The binder covers a patch of strands, loops and short helices on an RNA-binding S4 domain-containing protein from Pseudomonadota, where nonpolar side chains lie among polar and charged ones.

Target sequence: MNDDAETRIDKWLWAARFFKTRGLAKTAIDGGHVHINGTRAKPARCVHPGDTLDLTIGERKITLVVAGLSNTRGPAPVAQQLYAETPESLARAEAARAERRLGQPVRTGGRPTKRDRRAIHRFNEGADR

The binder is a nanobody, numbered sequentially along its chain.

Starting sequence: QVQLVESGGGLVQAGGSLRLSCAASGSISRNATMGWYRQAPGKQRELVAAIFAKDKTIYADSVKGRFTISRDNAKNTVYLQMNSLKPGDTAVYYCNLFWWRNDEKYDYWGQGTQVTVSS

The two are predicted to dock like this:
Amino acid sequence: MNDDAETRIDKWLWAARFFKTRGLAKTAIDGGHVHINGTRAKPARCVHPGDTLDLTIGERKITLVVAGLSNTRGPAPVAQQLYAETPESLARAEAARAERRLGQPVRTGGRPTKRDRRAIHRFNEGADR
Amino acid sequence: QVQLVESGGGLVQAGGSLRLSCAASGSISRNATMGWYRQAPGKQRELVAAIFAKDKTIYADSVKGRFTISRDNAKNTVYLQMNSLKPGDTAVYYCNLFWWRNDEKYDYWGQGTQVTVSS
């Protein structure tokens, strides 16, 4: 066997905090909402560093690269270091948020919130001072 | 245990090119992620480019199309080819190497190399 731990996709999704439970992750996988390297995933499929995942969670489509594996669910800052969302995926999410705000009648004076760099910033945080 | 040595920085005119190299000594995981970060004076360190296992790459929007990350696994070396350099690219560039094993992150940084782009 290789030097690195293996992690099933359902466990990894739970560990990375995309789903609150492995059961919810398994349901999303069974429903076709999870693809690994362009191929529909099955719950028993393992993920490896460098894999590209496409996730559909609610209305959001997320594309990410797996950076690390974990068999435990740590706090959000640690979990976010397990992956890097692609810049294209982040831009897509921001465009969708902005489009929804523009399409709503009358706002209570609020302004758009920019939340577009979180995944790239979290990718850095394991290494800062 | 693992040491990273950057080279290739320096002074270059706007529009010019530089190639940064980062050689890793010691034992590294075949699944390591290697990357380049930069920090300009008064700014936070930011990702420039990363290359993951299976040669998957990510680039910051500000450098996409101008910079290319690559690696030579036989030499444990990562490269950053920087073309069409702009004064805004002036920064200290840091090499980074990390991997995960047994729920622990192993994370290594170089000492940095200065890149200065004159107008």
């Amino acid at each position: 066997m290789n030097d690195d731990a293996e992690t099933r996709i359902d466990k990894w999704l739970w560990a990375a905090r995309f789903f609150k439970t492995r059961g919810l992750a398994k349901t999303a996988i069974d429903g076709g909402h999870v693809h690994i390297n362009g191929t529909r995933a099955k719950p028993a499929r393992c993920v490896h560093p460098g894999d590209t995942l496409d996730l559909t969670i609610g209305e959001r489509k997320i594309t990410l690269v797996v950076a690390g594996l974990s068999n435990t669910r740590g706090p959000a800052p640690v979990a976010q270091q397990l992956y890097a969302e692609t810049p294209e995926s982040l831009a897509r999410a921001e465009a969708a948020r902005a489009e929804r705000r523009l399409g709503q009648p009358v706002r209570t004076g609020g302004r758009p919130t920019k939340r577009d760099r979180r995944a790239i910033h979290r990718f850095n945080e394991g290494a800062d001072r | 245990q693992v040491q990273l040595v950057e080279s290739g920085g320096g002074l270059v005119q706007a529009g010019g090119s530089l190639r940064l190299s980062c050689a890793a000594s010691g034992s590294i995981s075949r699944n390591a992620t290697m990357g380049w970060y930069r920090q300009a004076p008064g700014k936070q360190r930011e990702l420039v480019a990363a290359i993951f296992a299976k040669d998957k790459t990510i680039y910051a929007d500000s450098v996409k199309g101008r910079f290319t990350i690559s690696r030579d696994n036989a030499k444990n070396t990562v490269y950053l080819q920087m073309n069409s350099l702009k004064p805004g690219d002036t920064a200290v560039y840091y090499c980074n190497l990390f991997w995960w094993r047994n729920d622990e992150k192993y994370d290594y940084w170089g000492q940095g190399t200065q890149v200065t782009v004159s107008s």

All structures and outcomes here come from computation, with interfaces scored rather than tested by experiment. Each design alters the incumbent, the best design so far. Changed residues always belong to the binder.

## Design 1

Phe52 in CDR2 packs against target Val65, Ala67, Ala84 and Phe123, and Phe98 in CDR3 against Ala67. What does Phe52Ile/Phe98Leu do?

Prediction: The design is far less likely to bind, by the model, and has no reliable pose. Losing either ring, or both, could be responsible.

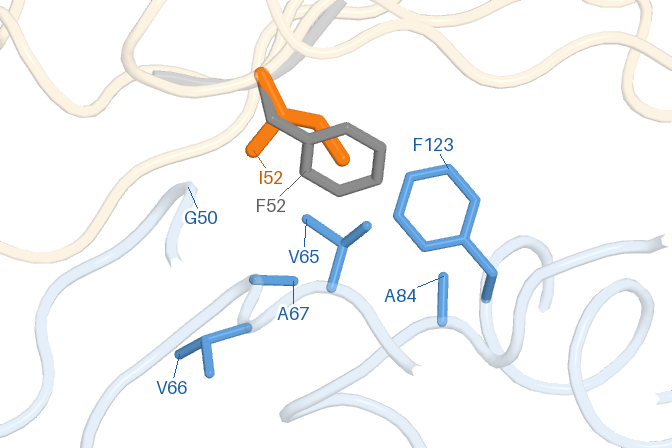
Phe52Ile near Val65, Ala67 and Ala84, with the old side chain gray, the new one orange and target residues blue. Dashes in these pictures mark polar contacts in a single prediction; the description keeps to bonds found in a majority of the models.

## Design 2

What if Phe52Leu alone replaces the ring lying on target Val65, Ala67 and Ala84?

Prediction: Predicted affinity decreases sharply, and no dependable pose emerges. Leucine is also hydrophobic, so the ring's size and flatness probably matter.

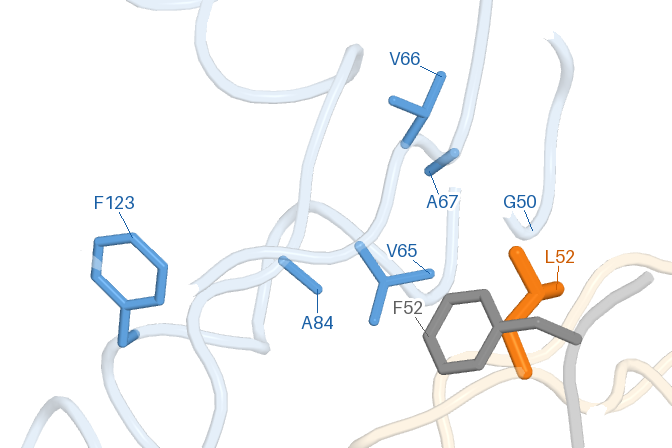
Phe52Leu near target Val65, Ala67 and Ala84.

## Design 3

Lys54 in CDR2 forms a salt bridge with target Asp51. How does Lys54Arg compare?

Prediction: It is superior by the score and becomes the incumbent. The bridge persists, while the pose shifts and binder Leu47 and Phe52 leave target Phe123. Arginine's broader hydrogen-bonding group may suit this site.

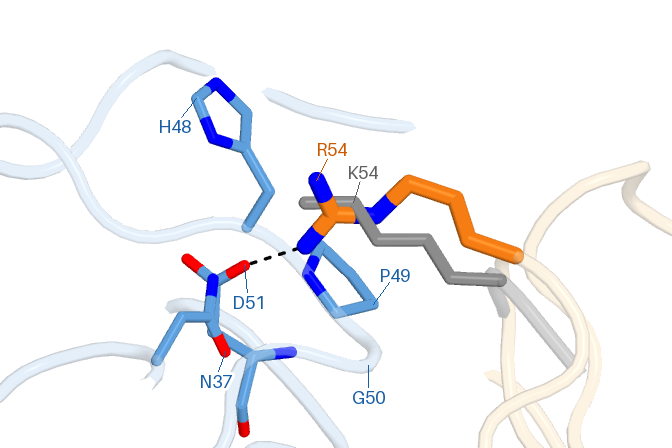
Lys54Arg near target Pro49 and Asp51.

## Design 4

Ala53 in CDR2 rests on target Pro49. What follows from Ala53Asp?

Prediction: Binding is much less likely, by the model, with no trustworthy pose. A carboxylate is probably ill-suited to a nonpolar proline ring near the target's acidic Asp51.

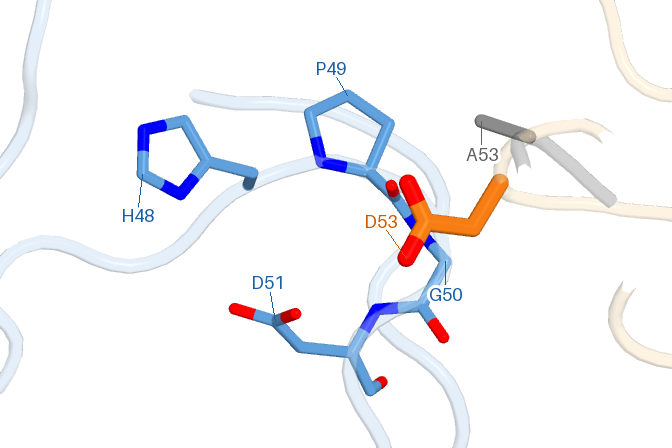
Ala53Asp near target Pro49 and Asp51.

## Design 5

Ile58 in CDR2 touches target Val65 and Pro87. What is the effect of Ile58Val?

Prediction: The design is far inferior by the score, and its placement is uncertain. Valine, one carbon shorter, may not reach across this patch.

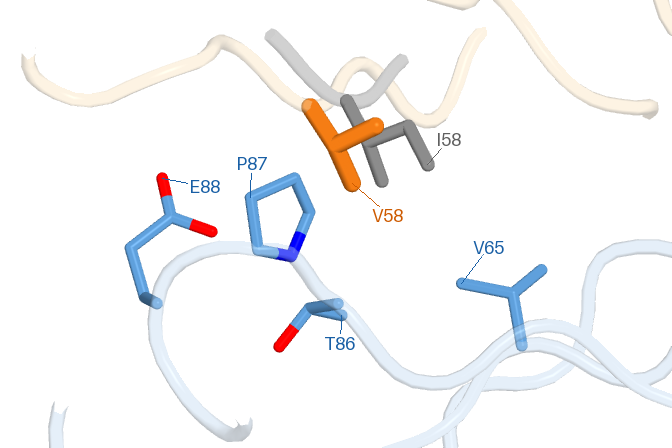
Ile58Val near target Val65 and Pro87.

## Design 6

Asn31 in CDR1 lies on target Pro49, and Arg101 in CDR3 grazes Asp3. How does Asn31Tyr/Arg101Lys fare?

Prediction: Predicted affinity increases, and both changes are carried forward. Tyr31 packs on Pro49, while Lys101 brushes Leu69. In a shifted pose, binder Trp100 and Asn102 gain backbone hydrogen bonds to Leu69, though binder Asp103 loses its bond to Ser70. Aromatic rings pair well with proline, but neither change is tested alone.

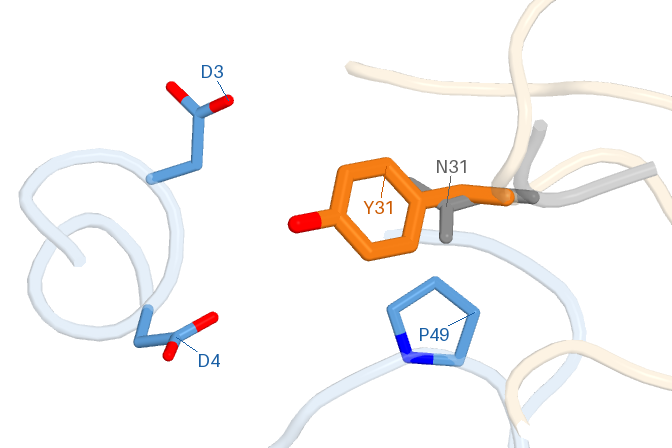
Asn31Tyr near target Asp3, Asp4 and Pro49.

## Design 7

Binder Phe52, Ala53 and Ile58 cover the target's Val65, Pro49 and Pro87 region. Trp100 in CDR3 packs against Ser70, Val78, Gln81 and Leu82 and bonds to Leu69's backbone. What about Phe52Tyr/Ala53Gly/Ile58Asn/Trp100Phe?

Prediction: The result is far inferior by the score, with no convincing pose. Several nonpolar contacts become smaller or more polar at once, so no single change can be blamed.

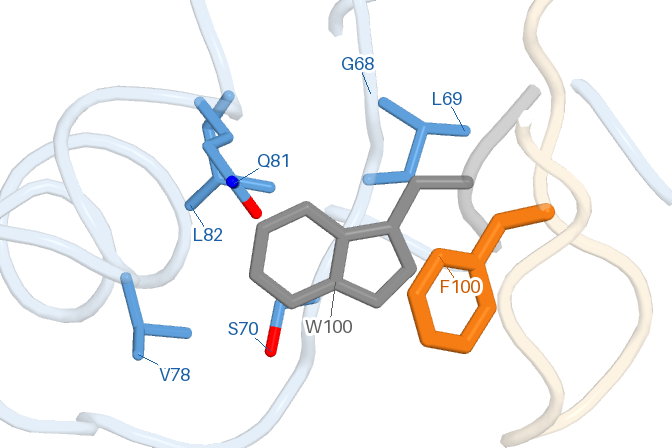
Trp100Phe near target Val78, Gln81 and Leu82.

## Design 8

In CDR3, Lys101 brushes target Leu69, and Asn102 hydrogen-bonds to the backbones of Leu69 and Asn71. What does Lys101Arg/Asn102Arg bring?

Prediction: Predicted affinity decreases. Arg101 only skims Asp3, and Arg102 Met1. Binder Trp100 also loses its Leu69 bond, while Asp103 regains Ser70. The new contacts apparently do not repay the lost ones.

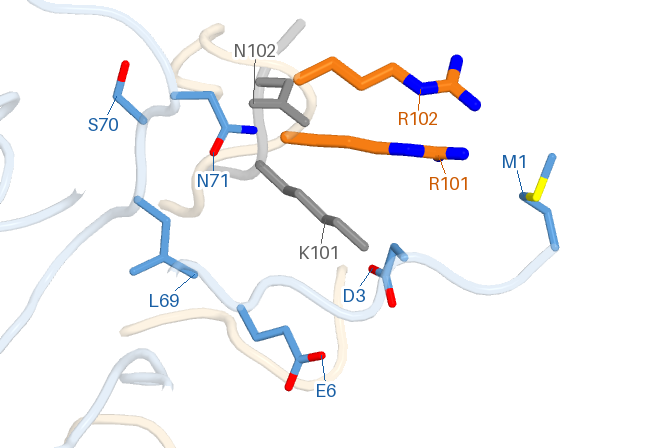
Lys101Arg/Asn102Arg near target Met1, Asp3, Leu69 and Asn71.

## Design 9

Ile58 touches target Val65 and Pro87, Phe98 touches Ala67 and Gln81, Asn102 bonds to Leu69 and Asn71, and Asp103 has no steady partner. How does Ile58Leu/Phe98Asn/Asn102Arg/Asp103Ser perform?

Prediction: It is more likely to bind, by the model, and becomes the incumbent. The pose shifts: Leu58 packs on Val65 and Thr86, Arg102 meets Asp3, and Ser103 hydrogen-bonds to Ser70 and Asn71's backbone. Asn98 makes no lasting contact, so that ring is dispensable here. Serine may fit the target loop well, though the credit cannot be divided.

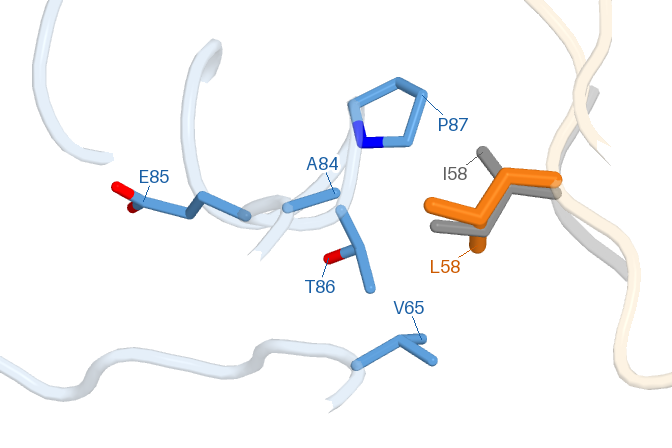
Ile58Leu near target Val65, Thr86 and Pro87.

## Design 10

Lys56 in CDR2 leans on target Val65. Where does Lys56Arg lead?

Prediction: The design is inferior by the score. Arg56 keeps Val65, adds Gly50 and hydrogen-bonds to Thr52, while the pose shifts and binder Tyr31 leaves target Asp4. These contacts do not readily explain the decline.

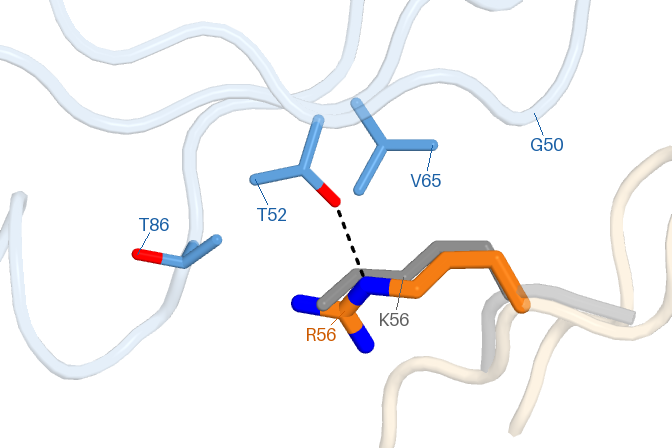
Lys56Arg near target Gly50, Thr52 and Val65.

## Design 11

Thr33 in CDR1 grazes target Ala67, Ala53 rests on Pro49, Arg54 engages Asp51 and Pro49's backbone, and Ser103 bonds to Ser70 and Asn71. What comes of Thr33Ala/Ala53Ile/Arg54Lys/Ser103Asn?

Prediction: Predicted affinity decreases steeply, leaving no reliable pose. Isoleucine may crowd Pro49, and lysine undoes an earlier gain, but the causes are entangled.

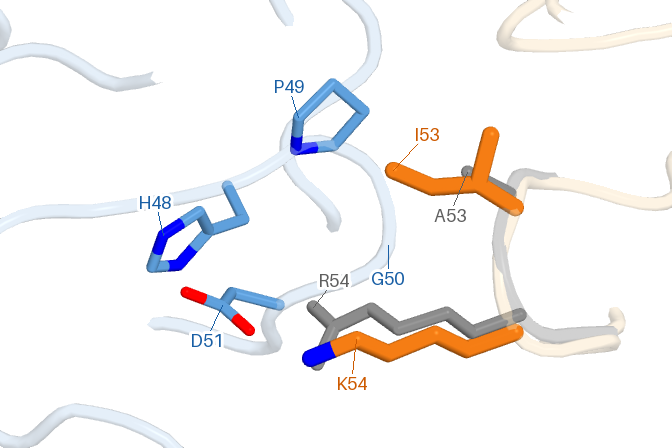
Arg54Lys and Ala53Ile near target Pro49 and Asp51.

## Design 12

Phe52 covers target Val65, Ala67 and Ala84, while Lys105 in CDR3 packs and hydrogen-bonds with Gln81. How does Phe52Trp/Lys105Pro do?

Prediction: It is far less likely to bind, by the model, and finds no clear pose. Tryptophan could be too bulky, or proline could distort CDR3 and forfeit the Gln81 bond.

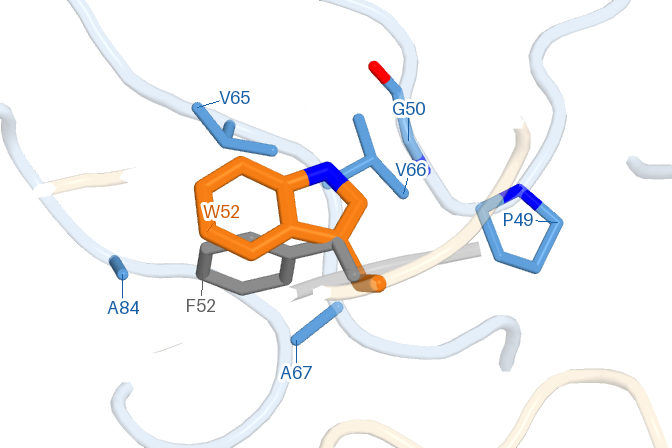
Phe52Trp near target Val65, Ala67 and Ala84.

## Design 13

Arg54 bridges to target Asp51 and bonds to Pro49's backbone, while Tyr59 in CDR2 skims Pro87. What happens with Arg54Gln/Tyr59Phe?

Prediction: The score is essentially unchanged, and the incumbent stays. Gln54 hydrogen-bonds to both partners, and Phe59 still skims Pro87. Well-placed hydrogen bonds may therefore matter more than positive charge at position 54.

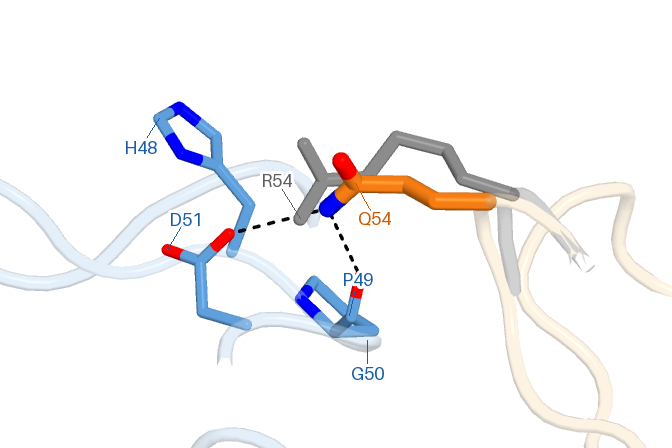
Arg54Gln near target Pro49 and Asp51.

## Design 14

Lys101 now packs against target Asp3, and Lys105 bonds to Gln81. What is expected of Lys101Tyr/Lys105Thr?

Prediction: The design is far inferior by the score, without a dependable pose. Threonine may fall short of Gln81, or the acidic Asp3 may favor lysine over tyrosine.

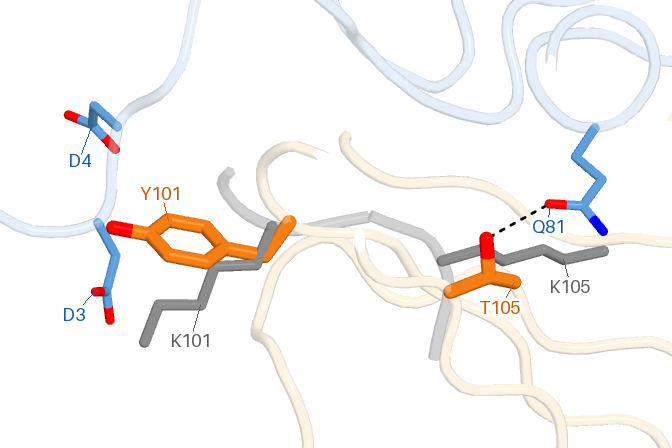
Lys101Tyr/Lys105Thr near target Asp3, Asp4 and Gln81.

## Design 15

What if Lys105Tyr alone replaces the lysine that packs and hydrogen-bonds with target Gln81?

Prediction: Predicted affinity increases, making this the incumbent. Tyr105 keeps both Gln81 interactions and adds a hydrogen bond to Arg122. As the pose shifts, binder Trp100 gains packing on Ser70 and a bond to Gln81's backbone. Tyrosine's hydroxyl can accept a bond from arginine, which lysine's charged amine cannot, and this plausibly helps.

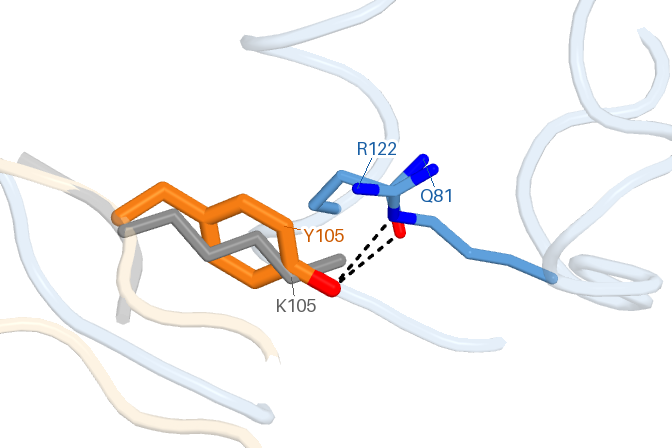
Lys105Tyr near target Gln81 and Arg122.

## Design 16

Thr33 grazes target Ala67, and Arg54 holds Asp51 and Pro49's backbone. How does Thr33Asn/Arg54Glu compare?

Prediction: Binding is much less likely, by the model. Neither new residue keeps a steady contact, and in the shifted pose binder Leu58 loses Val65 and Ser103 its packing on Ser70. Repulsion between Glu54 and Asp51 is a likely cause, although Asn33 may contribute.

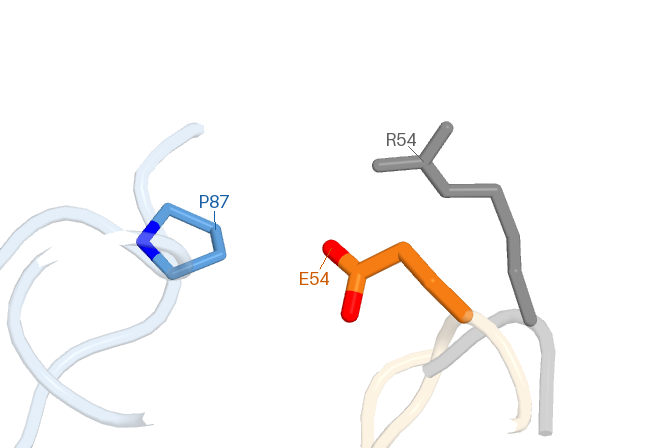
Arg54Glu, with target Pro87 drawn.

## Design 17

Asp107 in CDR3 forms a salt bridge with target Arg122. What does Asp107Trp do?

Prediction: Predicted affinity decreases greatly, and no credible pose remains. Tryptophan removes the charge pairing and adds bulk, either of which could dislodge the loop.

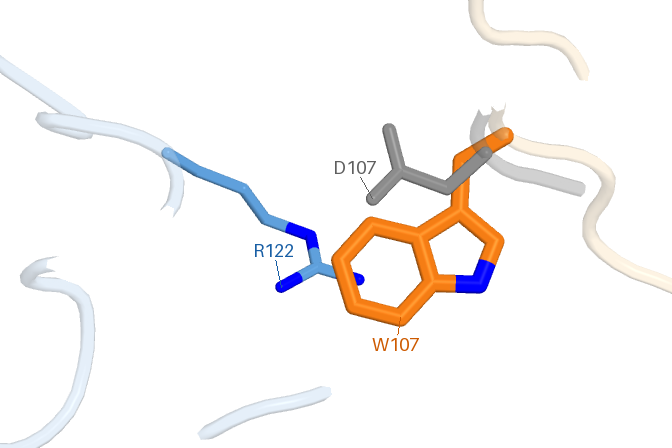
Asp107Trp near target Arg122.

## The overall best

Design 15 is the best, far superior to the start by the score and with a confidently modelled interface. It carries Asn31Tyr/Lys54Arg/Ile58Leu/Phe98Asn/Arg101Lys/Asn102Arg/Asp103Ser/Lys105Tyr.

Final sequence: QVQLVESGGGLVQAGGSLRLSCAASGSISRYATMGWYRQAPGKQRELVAAIFARDKTLYADSVKGRFTISRDNAKNTVYLQMNSLKPGDTAVYYCNLNWWKRSEYYDYWGQGTQVTVSS

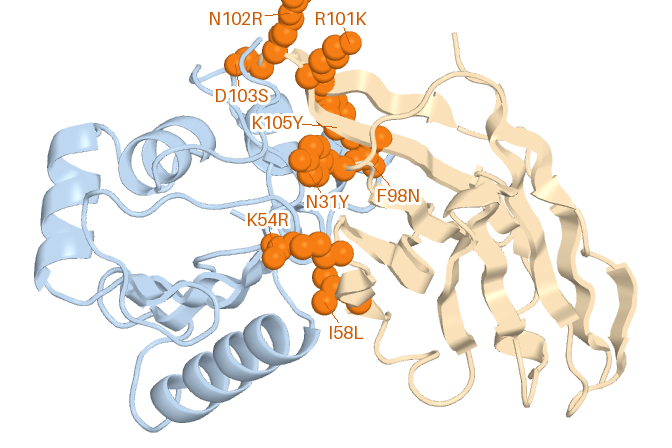
The final complex, with the target pale blue, the binder pale orange and side chains that differ from the start as orange spheres.

## What this target wants

The predictions favor a nonpolar CDR2 core: Phe52 over target Val65, Ala67 and Ala84, a small Ala53 against Pro49, and leucine or isoleucine at position 58 reaching Val65. Position 54 suits a long hydrogen-bond donor, arginine or glutamine, facing Asp51 and Pro49's backbone.

In CDR3, they favor Tyr105 between target Gln81 and Arg122, and an acidic Asp107 paired with Arg122. The best design also sets Trp100 against Val78, Gln81 and Leu82, Ser103 at Ser70 and Asn71, and CDR1's Tyr31 on Pro49, though none of these is tested alone.

The predictions argue against leucine at binder position 52, aspartate at 53, arginine at 56, valine at 58 and tryptophan at 107, and less directly against glutamate at 54. Even conservative changes can be costly, and extra contacts do not guarantee higher predicted affinity.